# Nanobody variants against a GIY-YIG domain-containing protein

The starting design is a 126-residue nanobody set against strands, helices and loops of a GIY-YIG domain-containing protein from Hyphomicrobiales. All structures and binding outcomes here are computational estimates, and none has been measured.

Target sequence: MNAWVYILASRPDGALFVGTAEDLVGRVYHHRARVPAGFSLGHAMQRLVWYAAFDRVEAAMAFARDLRRRHRHAKVRIIEAMNPDWDDLYPEVT

Starting nanobody: EVQLVESGGGLVQAGDSLRLSCTASGRTLYKATVAWFRQAPGKEREFVSVINELLEYTDYADSVRGRFSISADSAKNTVYLQMNSLKPEDTAVYYCAVSPSSRFSGQPTPNAYPHWGQGTQVTVSS

The predicted pose of the binder on its target:
């Protein structure tokens, strides 16, 4: 059973959120749907900028926990190695 | 085009150690997922260990955890498998395999890896 670790961003080089999911598409859809119509936080975590698959849920959870502890520049390096322009990757996974 | 060259196999006694090397040419291993697999006579190819240097990620099959250690030297474009406390059941041909995609780290199936070395024989006598 696969699990995913993913990173959402509010904008290119913006605020970052690290999450885990067994259903990547469904989880990211949920994040994108959380901002009610007519209400903007300006920092909504809707842009999927990085993801990786793991073969076990426990491996994904351990990696995510470790990734959250890393300095921002380490997360940015990981994002930009795969996604140098910080494109929203959500259309690619749906 | 990537080429993988394994080395370090041989014949040893139970309890001995060996270090296998996998050196790549034509492509950097830094962002790649690099795995070791092994195939014993009459068995299917099985996962041993995996590393992705960019992600700072390693993992091991339960049968080798605590005895084997995987590492990388990006300057030499080489991945190592240190095999300690070897047992007769570790006898196999060991293969280095590479997937250039960082999206699939830790996948334990051979089908996840498009590039393979020729293999190096490890034989552990009791």
């Amino acid at each position: 059973m696969n699990a995913w670790v993913y990173i959402l961003a509010s904008r290119p080089d913006g605020a970052l959120f690290v999450g885990t999911a067994e259903d990547l598409v469904g989880r990211v859809y949920h994040h994108r749907a959380r901002v009610p119509a007519g209400f903007s936080l300006g920092h909504a975590m809707q842009r999927l900028v990085w993801y990786a698959a793991f073969d076990r849920v426990e491996a994904a959870m351990a990696f995510a926990r470790d990734l959250r502890r890393r300095h921002r520049h380490a997360k940015v390096r990981i994002i930009e190695a795969m996604n140098p322009d910080w494109d929203d990757l959500y259309p690619e996974v749906t | 085009e990537v080429q993988l060259v394994e080395s370090g196999g041989g014949l040893v006694q139970a309890g001995d150690s060996l270090r296998l090397s996998c050196t790549a040419s034509g492509r950097t291993l830094y962002k790649a997922t690099v795995a070791w697999f092994r195939q014993a006579p009459g068995k299917e190819r099985e996962f041993v260990s995996v590393i992705n240097e960019l992600l700072e990620y390693t993992d091991y099959a339960d049968s080798v955890r605590g005895r084997f250690s995987i590492s990388a030297d990006s300057a030499k474009n080489t991945v190592y498998l240190q095999m300690n406390s070897l047992k007769p059941e570790d006898t196999a041909v060991y293969y280095c395999a590479v997937s250039p995609s960082s999206r699939f780290s830790g996948q334990p199936t051979p089908n996840a890896y498009p590039h393979w070395g020729q293999g190096t024989q490890v034989t552990v006598s009791s």

Numbering is sequential along each chain, with no antibody scheme. In CDR2, Leu55 lies against target Trp50, Phe63 and Ile78, Tyr57 meets target Phe54, and Asp59 forms a salt bridge with target Arg56. Lys31 of CDR1 rests on target Ala81. In CDR3, Arg103 engages target Tyr51 and Glu92, and Pro108 touches target Asp55. This design is the current lead until a variant outranks it.

1. The variant p.Leu55Tyr/p.Glu56Val/p.Pro108Asp ranks far lower than the start. It alters the leucine in the target's hydrophobic patch, along with residues contacting target Arg70 and Asp55. No reliable pose emerges, and the three effects cannot be separated.

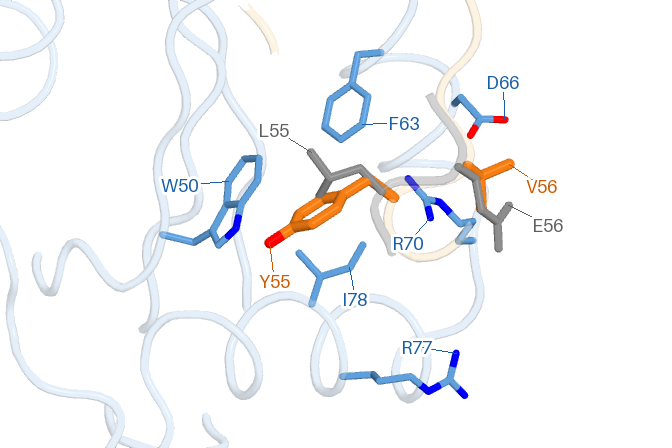
Replacements p.Leu55Tyr/p.Glu56Val, with old side chains gray, new ones orange, and target residues including Trp50, Phe63 and Arg70 blue. In every panel, a dashed line is a polar contact in that particular model; the text follows the consensus of the predictions, so the two can differ.

2. With p.Leu54Thr, predicted binding is much weaker. Leu54 of CDR2 only grazes target Arg70, Arg77, Ile78 and Ala81, yet the threonine variant cannot be placed with confidence. The leucine's nonpolar bulk may matter more than these light contacts suggest.

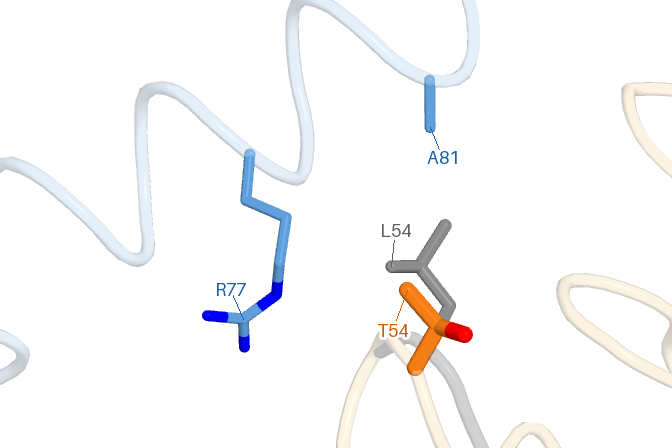
Replacement p.Leu54Thr, overlaid on the earlier pose beside target Arg77 and Ala81.

3. The combination p.Lys31Tyr/p.Leu55Asp/p.Tyr57Asn is predicted to be strongly deleterious. The original residues cover target Ala81, the Trp50 patch and Phe54, and the variant has no dependable pose. A carboxylate among hydrophobic side chains is a plausible cost, though it is not tested alone.

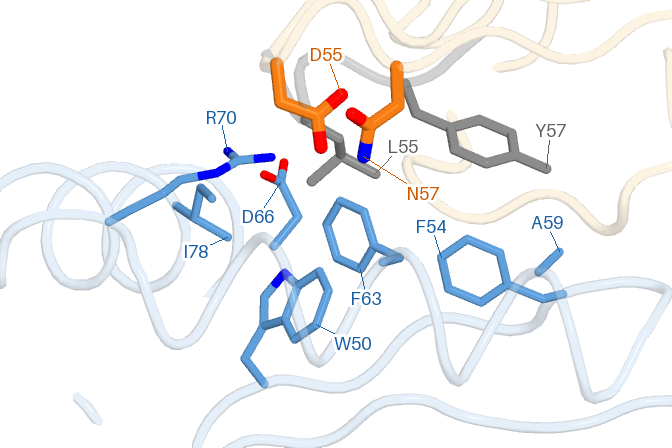
Replacements p.Leu55Asp/p.Tyr57Asn on the earlier pose, with target Trp50, Phe54 and Phe63.

4. Predicted binding is improved by p.Gly106Ala, which enters the current lead. Gly106 of CDR3 merely brushes target Asp55, whereas alanine makes a backbone-to-backbone hydrogen bond with target Ala53. Being less flexible than glycine, it may steady the loop for pairing with that strand.

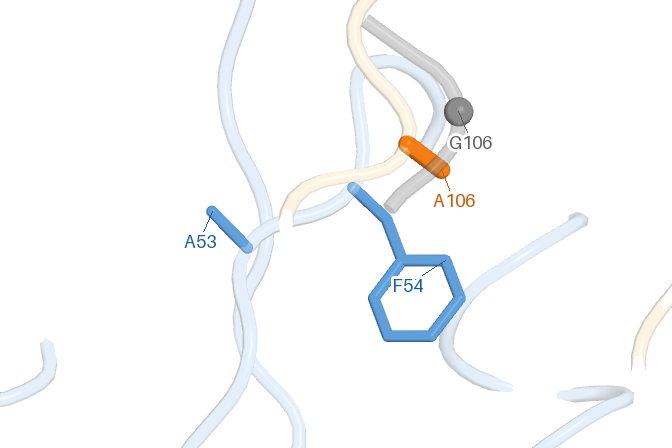
Replacement p.Gly106Ala beside target Ala53 and Phe54.

5. The variant p.Tyr30Arg/p.Arg103Tyr/p.Phe104Lys ranks far lower. In the current lead, Tyr30 skims target Arg77, Arg103 pairs with target Glu92, and Phe104 lies against target Ala52 and Phe54. The variant has no credible pose. Positive charge near an arginine or on a nonpolar surface could contribute.

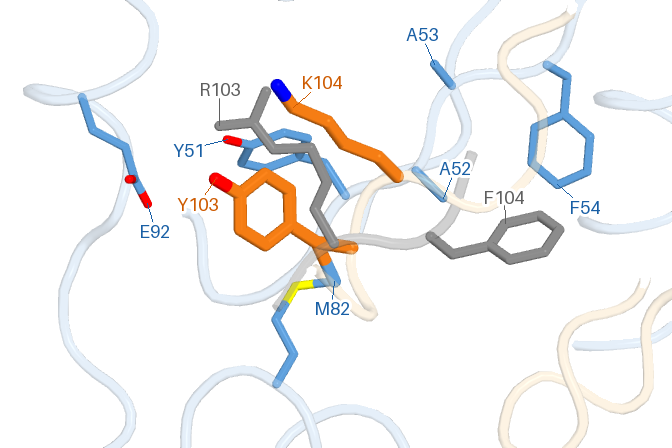
Replacements p.Arg103Tyr/p.Phe104Lys with target Tyr51, Phe54 and Glu92.

6. With p.Tyr57His, predicted binding is sharply reduced. Tyr57 spans target Phe54 and Phe63, while histidine reaches only Phe54. The smaller, more polar ring probably covers this aromatic pair less well.

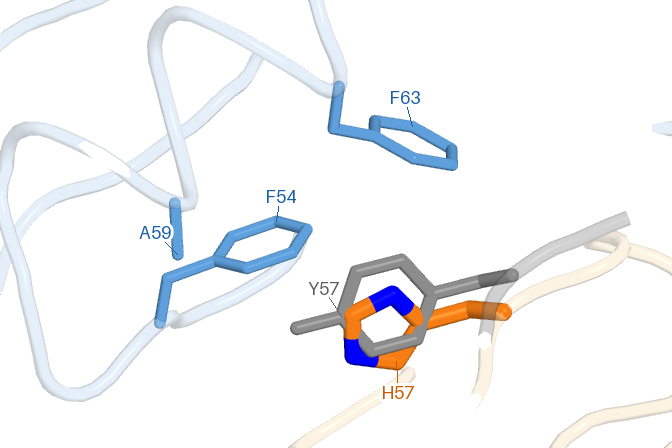
Replacement p.Tyr57His near target Phe54, Ala59 and Phe63.

7. Predicted binding for p.Leu54Asp/p.Ser105Trp/p.Gln107Lys is much weaker. Beforehand, Leu54 leans on target Arg77, Ser105 lightly meets target Ala53, and Gln107 contacts target Asp55. Afterwards the placement is uncertain. Losing the leucine may be enough, as in variant 2, but the CDR3 replacements could also contribute.

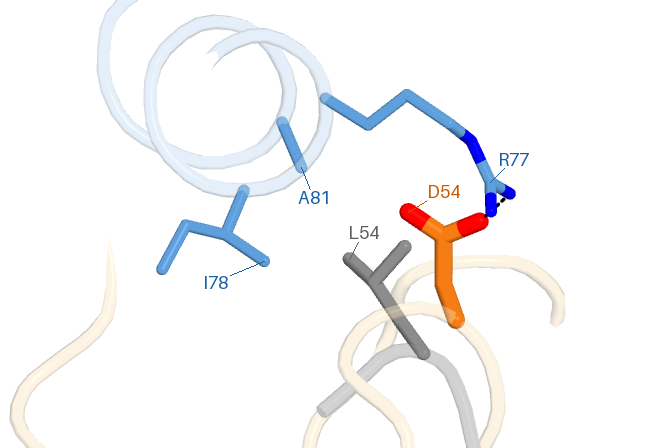
Replacement p.Leu54Asp facing target Arg77, Ile78 and Ala81.

8. The replacement p.Arg103Val is predicted to be beneficial and joins Ala106 in the current lead. Valine gives up the hydrogen bond to target Tyr51 and the salt bridge to target Glu92, but still packs against target Tyr51 and Met82. Those polar bonds may not repay the cost of ordering and desolvating a long arginine.

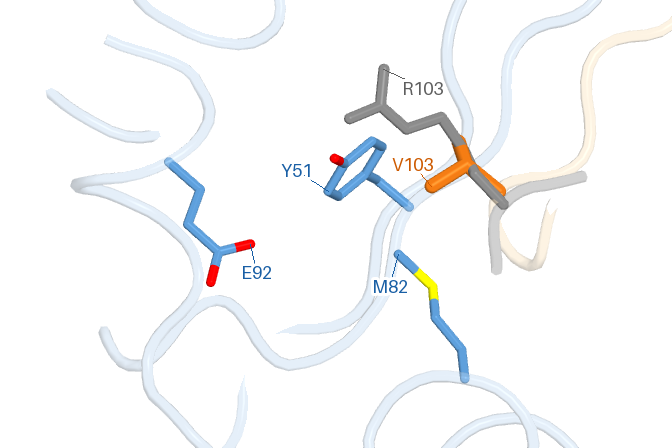
Replacement p.Arg103Val with target Tyr51, Met82 and Glu92.

9. The variant p.Ser102Phe ranks lower. Serine scarcely reaches target Met82, while phenylalanine contacts target Trp50, Ala52 and Met82 and pairs with the backbone of target Ala53. However, Ala106 trades its bond with target Ala53 for one with Asp55, and Val103 exchanges target Tyr51 for Met1. These rearrangements may outweigh the added packing.

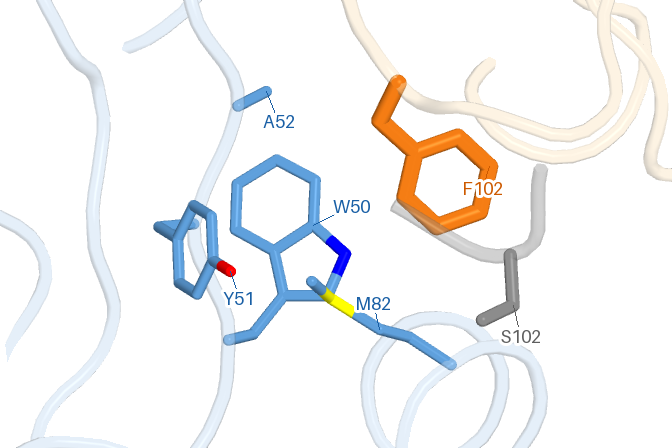
Replacement p.Ser102Phe near target Trp50, Ala52 and Met82, with the old binder overlaid on the new pose.

10. With p.Phe104Pro, predicted binding is greatly reduced. Proline keeps contact with target Ala52 and reaches Trp50 and Met82, but loses target Phe54 and the backbone bond to target Ala53. Proline has no amide hydrogen and restricts the backbone, so it probably interrupts strand pairing.

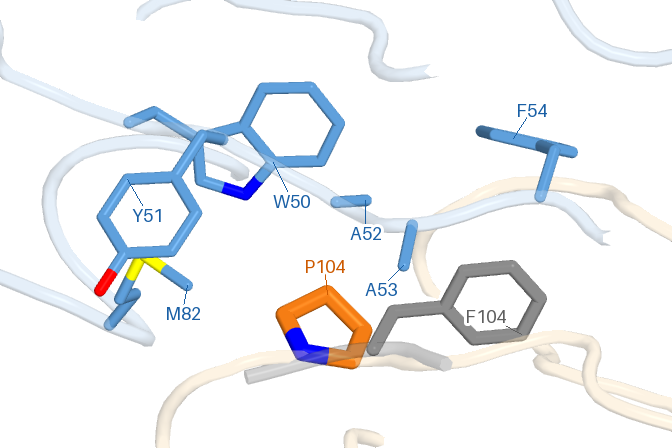
Replacement p.Phe104Pro beside target Ala52, Ala53 and Phe54.

11. The set p.Asp59Ser/p.Ser102Thr/p.Phe104Leu is predicted to be deleterious. Ser59 loses the salt bridge to target Arg56, and Thr102 makes little contact. Leu104 retains target Phe54 and bonds to the backbones of target Ala53 and Asp55. The pose shifts, however, breaking the bond from Ala106 to target Ala53 and drawing Val103 and Pro108 off target Tyr51 and Asp55. No single cause is isolated.

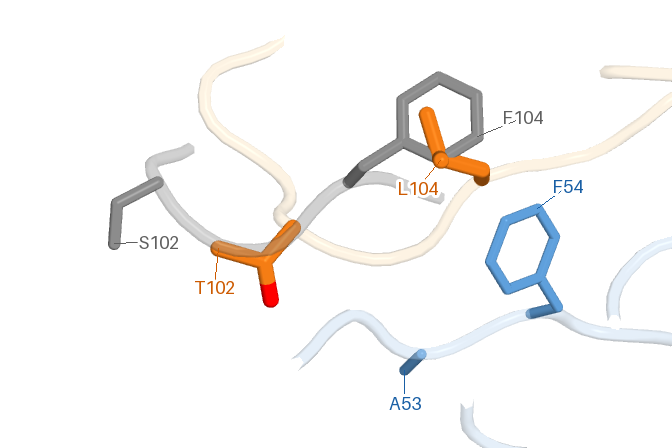
Replacements p.Ser102Thr/p.Phe104Leu near target Ala53 and Phe54, with the old binder superposed on the new pose.

12. The variant p.Tyr30Glu ranks far lower. Tyr30 of CDR1 has only a glancing contact with target Arg77, and glutamate finds no lasting partner despite its complementary charge. Val103 also loses target Tyr51. These small changes do not readily explain so large a drop.

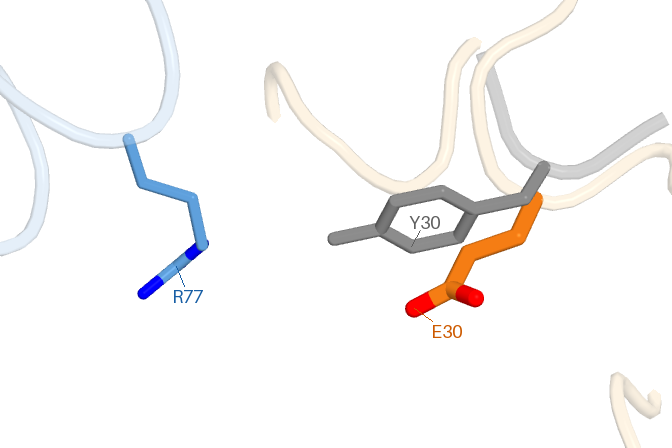
Replacement p.Tyr30Glu near target Arg77.

13. Predicted binding is much weaker with p.Leu54Gln. Leucine sits against target Arg77 and Ile78 in the current lead, and the variant yields no trustworthy pose. Glutamine is similar in size, which suggests that polarity is unwelcome beside this helix.

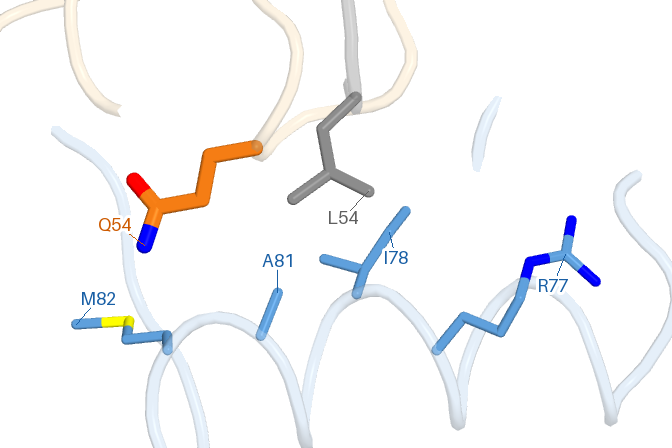
Replacement p.Leu54Gln with target Arg77, Ile78 and Ala81.

14. The combination p.Leu55Pro/p.Phe104His/p.Ser105Gly ranks far lower. It changes Leu55 in the hydrophobic patch, Phe104 on the target strand and Ser105 near target Ala53, leaving the pose unresolved. Lost nonpolar surface and altered backbone flexibility are both possible causes.

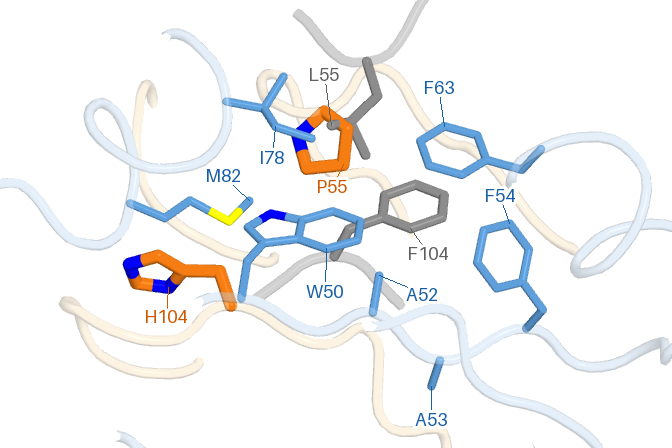
Replacements p.Leu55Pro/p.Phe104His with target Trp50, Phe54 and Phe63.

15. The replacement p.Leu54Trp is predicted to be strongly deleterious. Leucine's fit against target Arg77 and Ile78 gives way to an uncertain placement. Hydrophobicity alone seems insufficient here, and the indole may be too large.

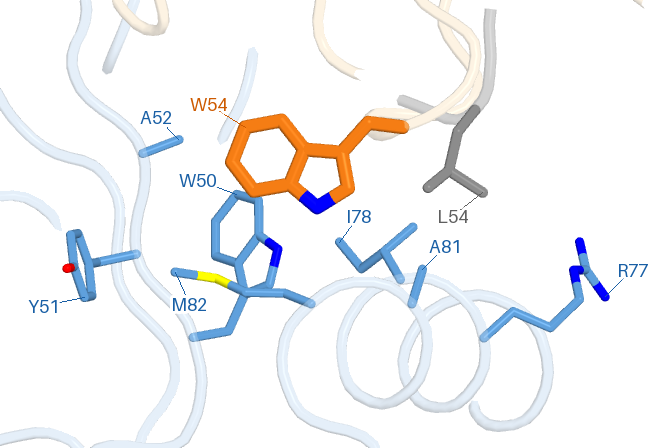
Replacement p.Leu54Trp among target Trp50, Arg77, Ile78 and Met82.

16. With p.Leu55Lys, predicted binding is far weaker. Leu55 nestles among target Trp50, Phe63 and Ile78 and makes a backbone hydrogen bond to target Arg70, while the lysine variant has no convincing pose. This single replacement supports the inference that the patch tolerates charge poorly.

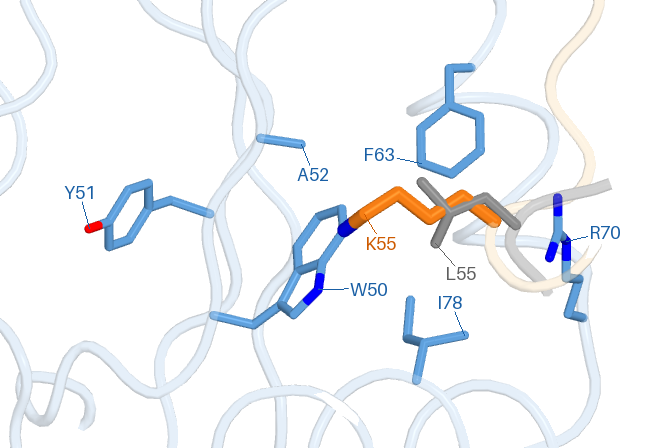
Replacement p.Leu55Lys on the earlier pose, with target Trp50, Phe63 and Ile78.

17. The variant p.Val103Tyr ranks much lower. Tyrosine keeps valine's contact with target Tyr51 but loses target Met82. A rigid ring may fit between them less well than an aliphatic chain.

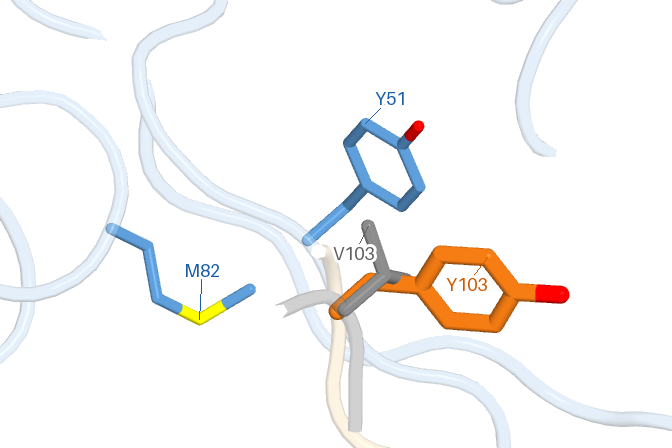
Replacement p.Val103Tyr beside target Tyr51 and Met82.

18. Predicted binding is stronger for p.Val103Ile/p.Phe104Val/p.Pro108Asp, which becomes the current lead. In a shifted pose, Ile103 leaves target Tyr51 and Met82 and only brushes Met1 and Ala53. Val104 keeps the backbone bond to target Ala53 and the contact with Phe54, and Ser102 also pairs with target Ala53. Where proline simply touched target Asp55, Asp108 makes a backbone hydrogen bond to it despite their like charges. It also forms a salt bridge with target Arg56, which Asp59 releases. Better pairing along the strand and loop may explain the gain. Asp108 also appears in variant 1, so its company evidently matters.

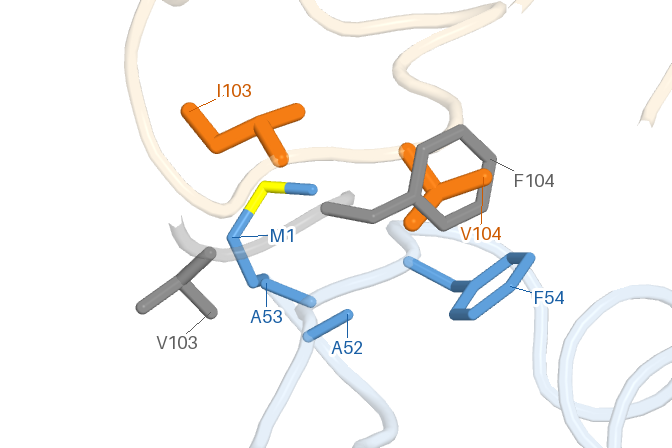
Replacements p.Val103Ile/p.Phe104Val near target Met1, Ala53 and Phe54, with the old binder aligned to the new pose.

19. The variant p.Ala106Ile/p.Gln107Ser/p.Asp108Glu ranks higher and is carried forward. Ala106 has only faint contacts in the shifted pose, whereas Ile106 covers target Phe54 and bonds to the backbones of target Ala53 and Asp55. Ser107 hydrogen-bonds to target Asp55, giving up glutamine's contacts with target Arg56. The longer Glu108 keeps the salt bridge to that arginine and also lies along it, and Asp59 regains its own bridge. Val104 and Ser105 leave target Phe54, and Ser102 loses its backbone bond. The gain belongs to the three replacements together.

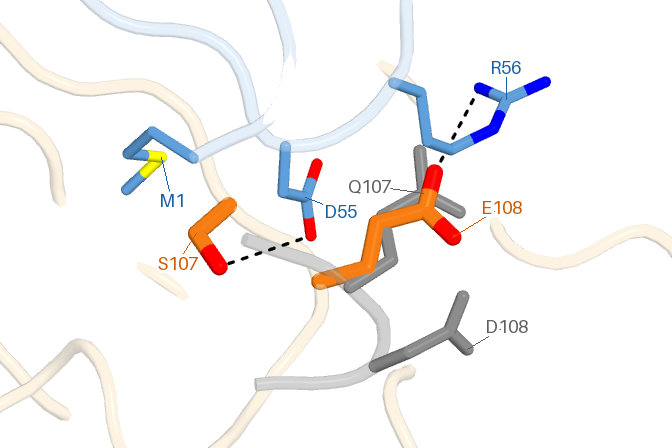
Replacements p.Gln107Ser/p.Asp108Glu near target Asp55 and Arg56, with the old binder overlaid on the new pose.

Variant 19 is the best design overall, with predicted binding far stronger than the start and a confidently modelled interface. It carries p.Arg103Ile/p.Phe104Val/p.Gly106Ile/p.Gln107Ser/p.Pro108Glu, all in CDR3.

Final nanobody: EVQLVESGGGLVQAGDSLRLSCTASGRTLYKATVAWFRQAPGKEREFVSVINELLEYTDYADSVRGRFSISADSAKNTVYLQMNSLKPEDTAVYYCAVSPSSIVSISETPNAYPHWGQGTQVTVSS

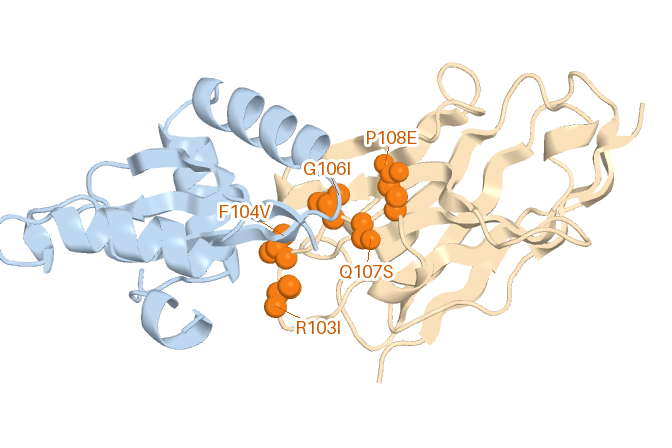
The final complex, with the target pale blue, the binder pale orange and side chains that differ from the start as orange spheres.

The predictions favor a binder that keeps CDR2 hydrophobic: Leu54 against target Ile78 and Ala81, Leu55 among target Trp50, Phe63 and Ile78, and Tyr57 across target Phe54 and Phe63. In CDR1, Lys31 adds contacts with target Ala81 and Met82. In CDR3 they favor backbone pairing with target Ala53 and Asp55, carried by branched aliphatic residues at 104 and 106, with another aliphatic residue at 103. The target's charged loop takes polar partners: Ser107 and Thr109 for target Asp55, and acidic Asp59 and Glu108 for target Arg56. The final CDR3 replacements are supported only in combination.

The predictions disfavor polar or oversized residues at binder position 54, charge at 55, histidine at 57, glutamate at 30, aromatic rings at 102 or 103, and proline at 104.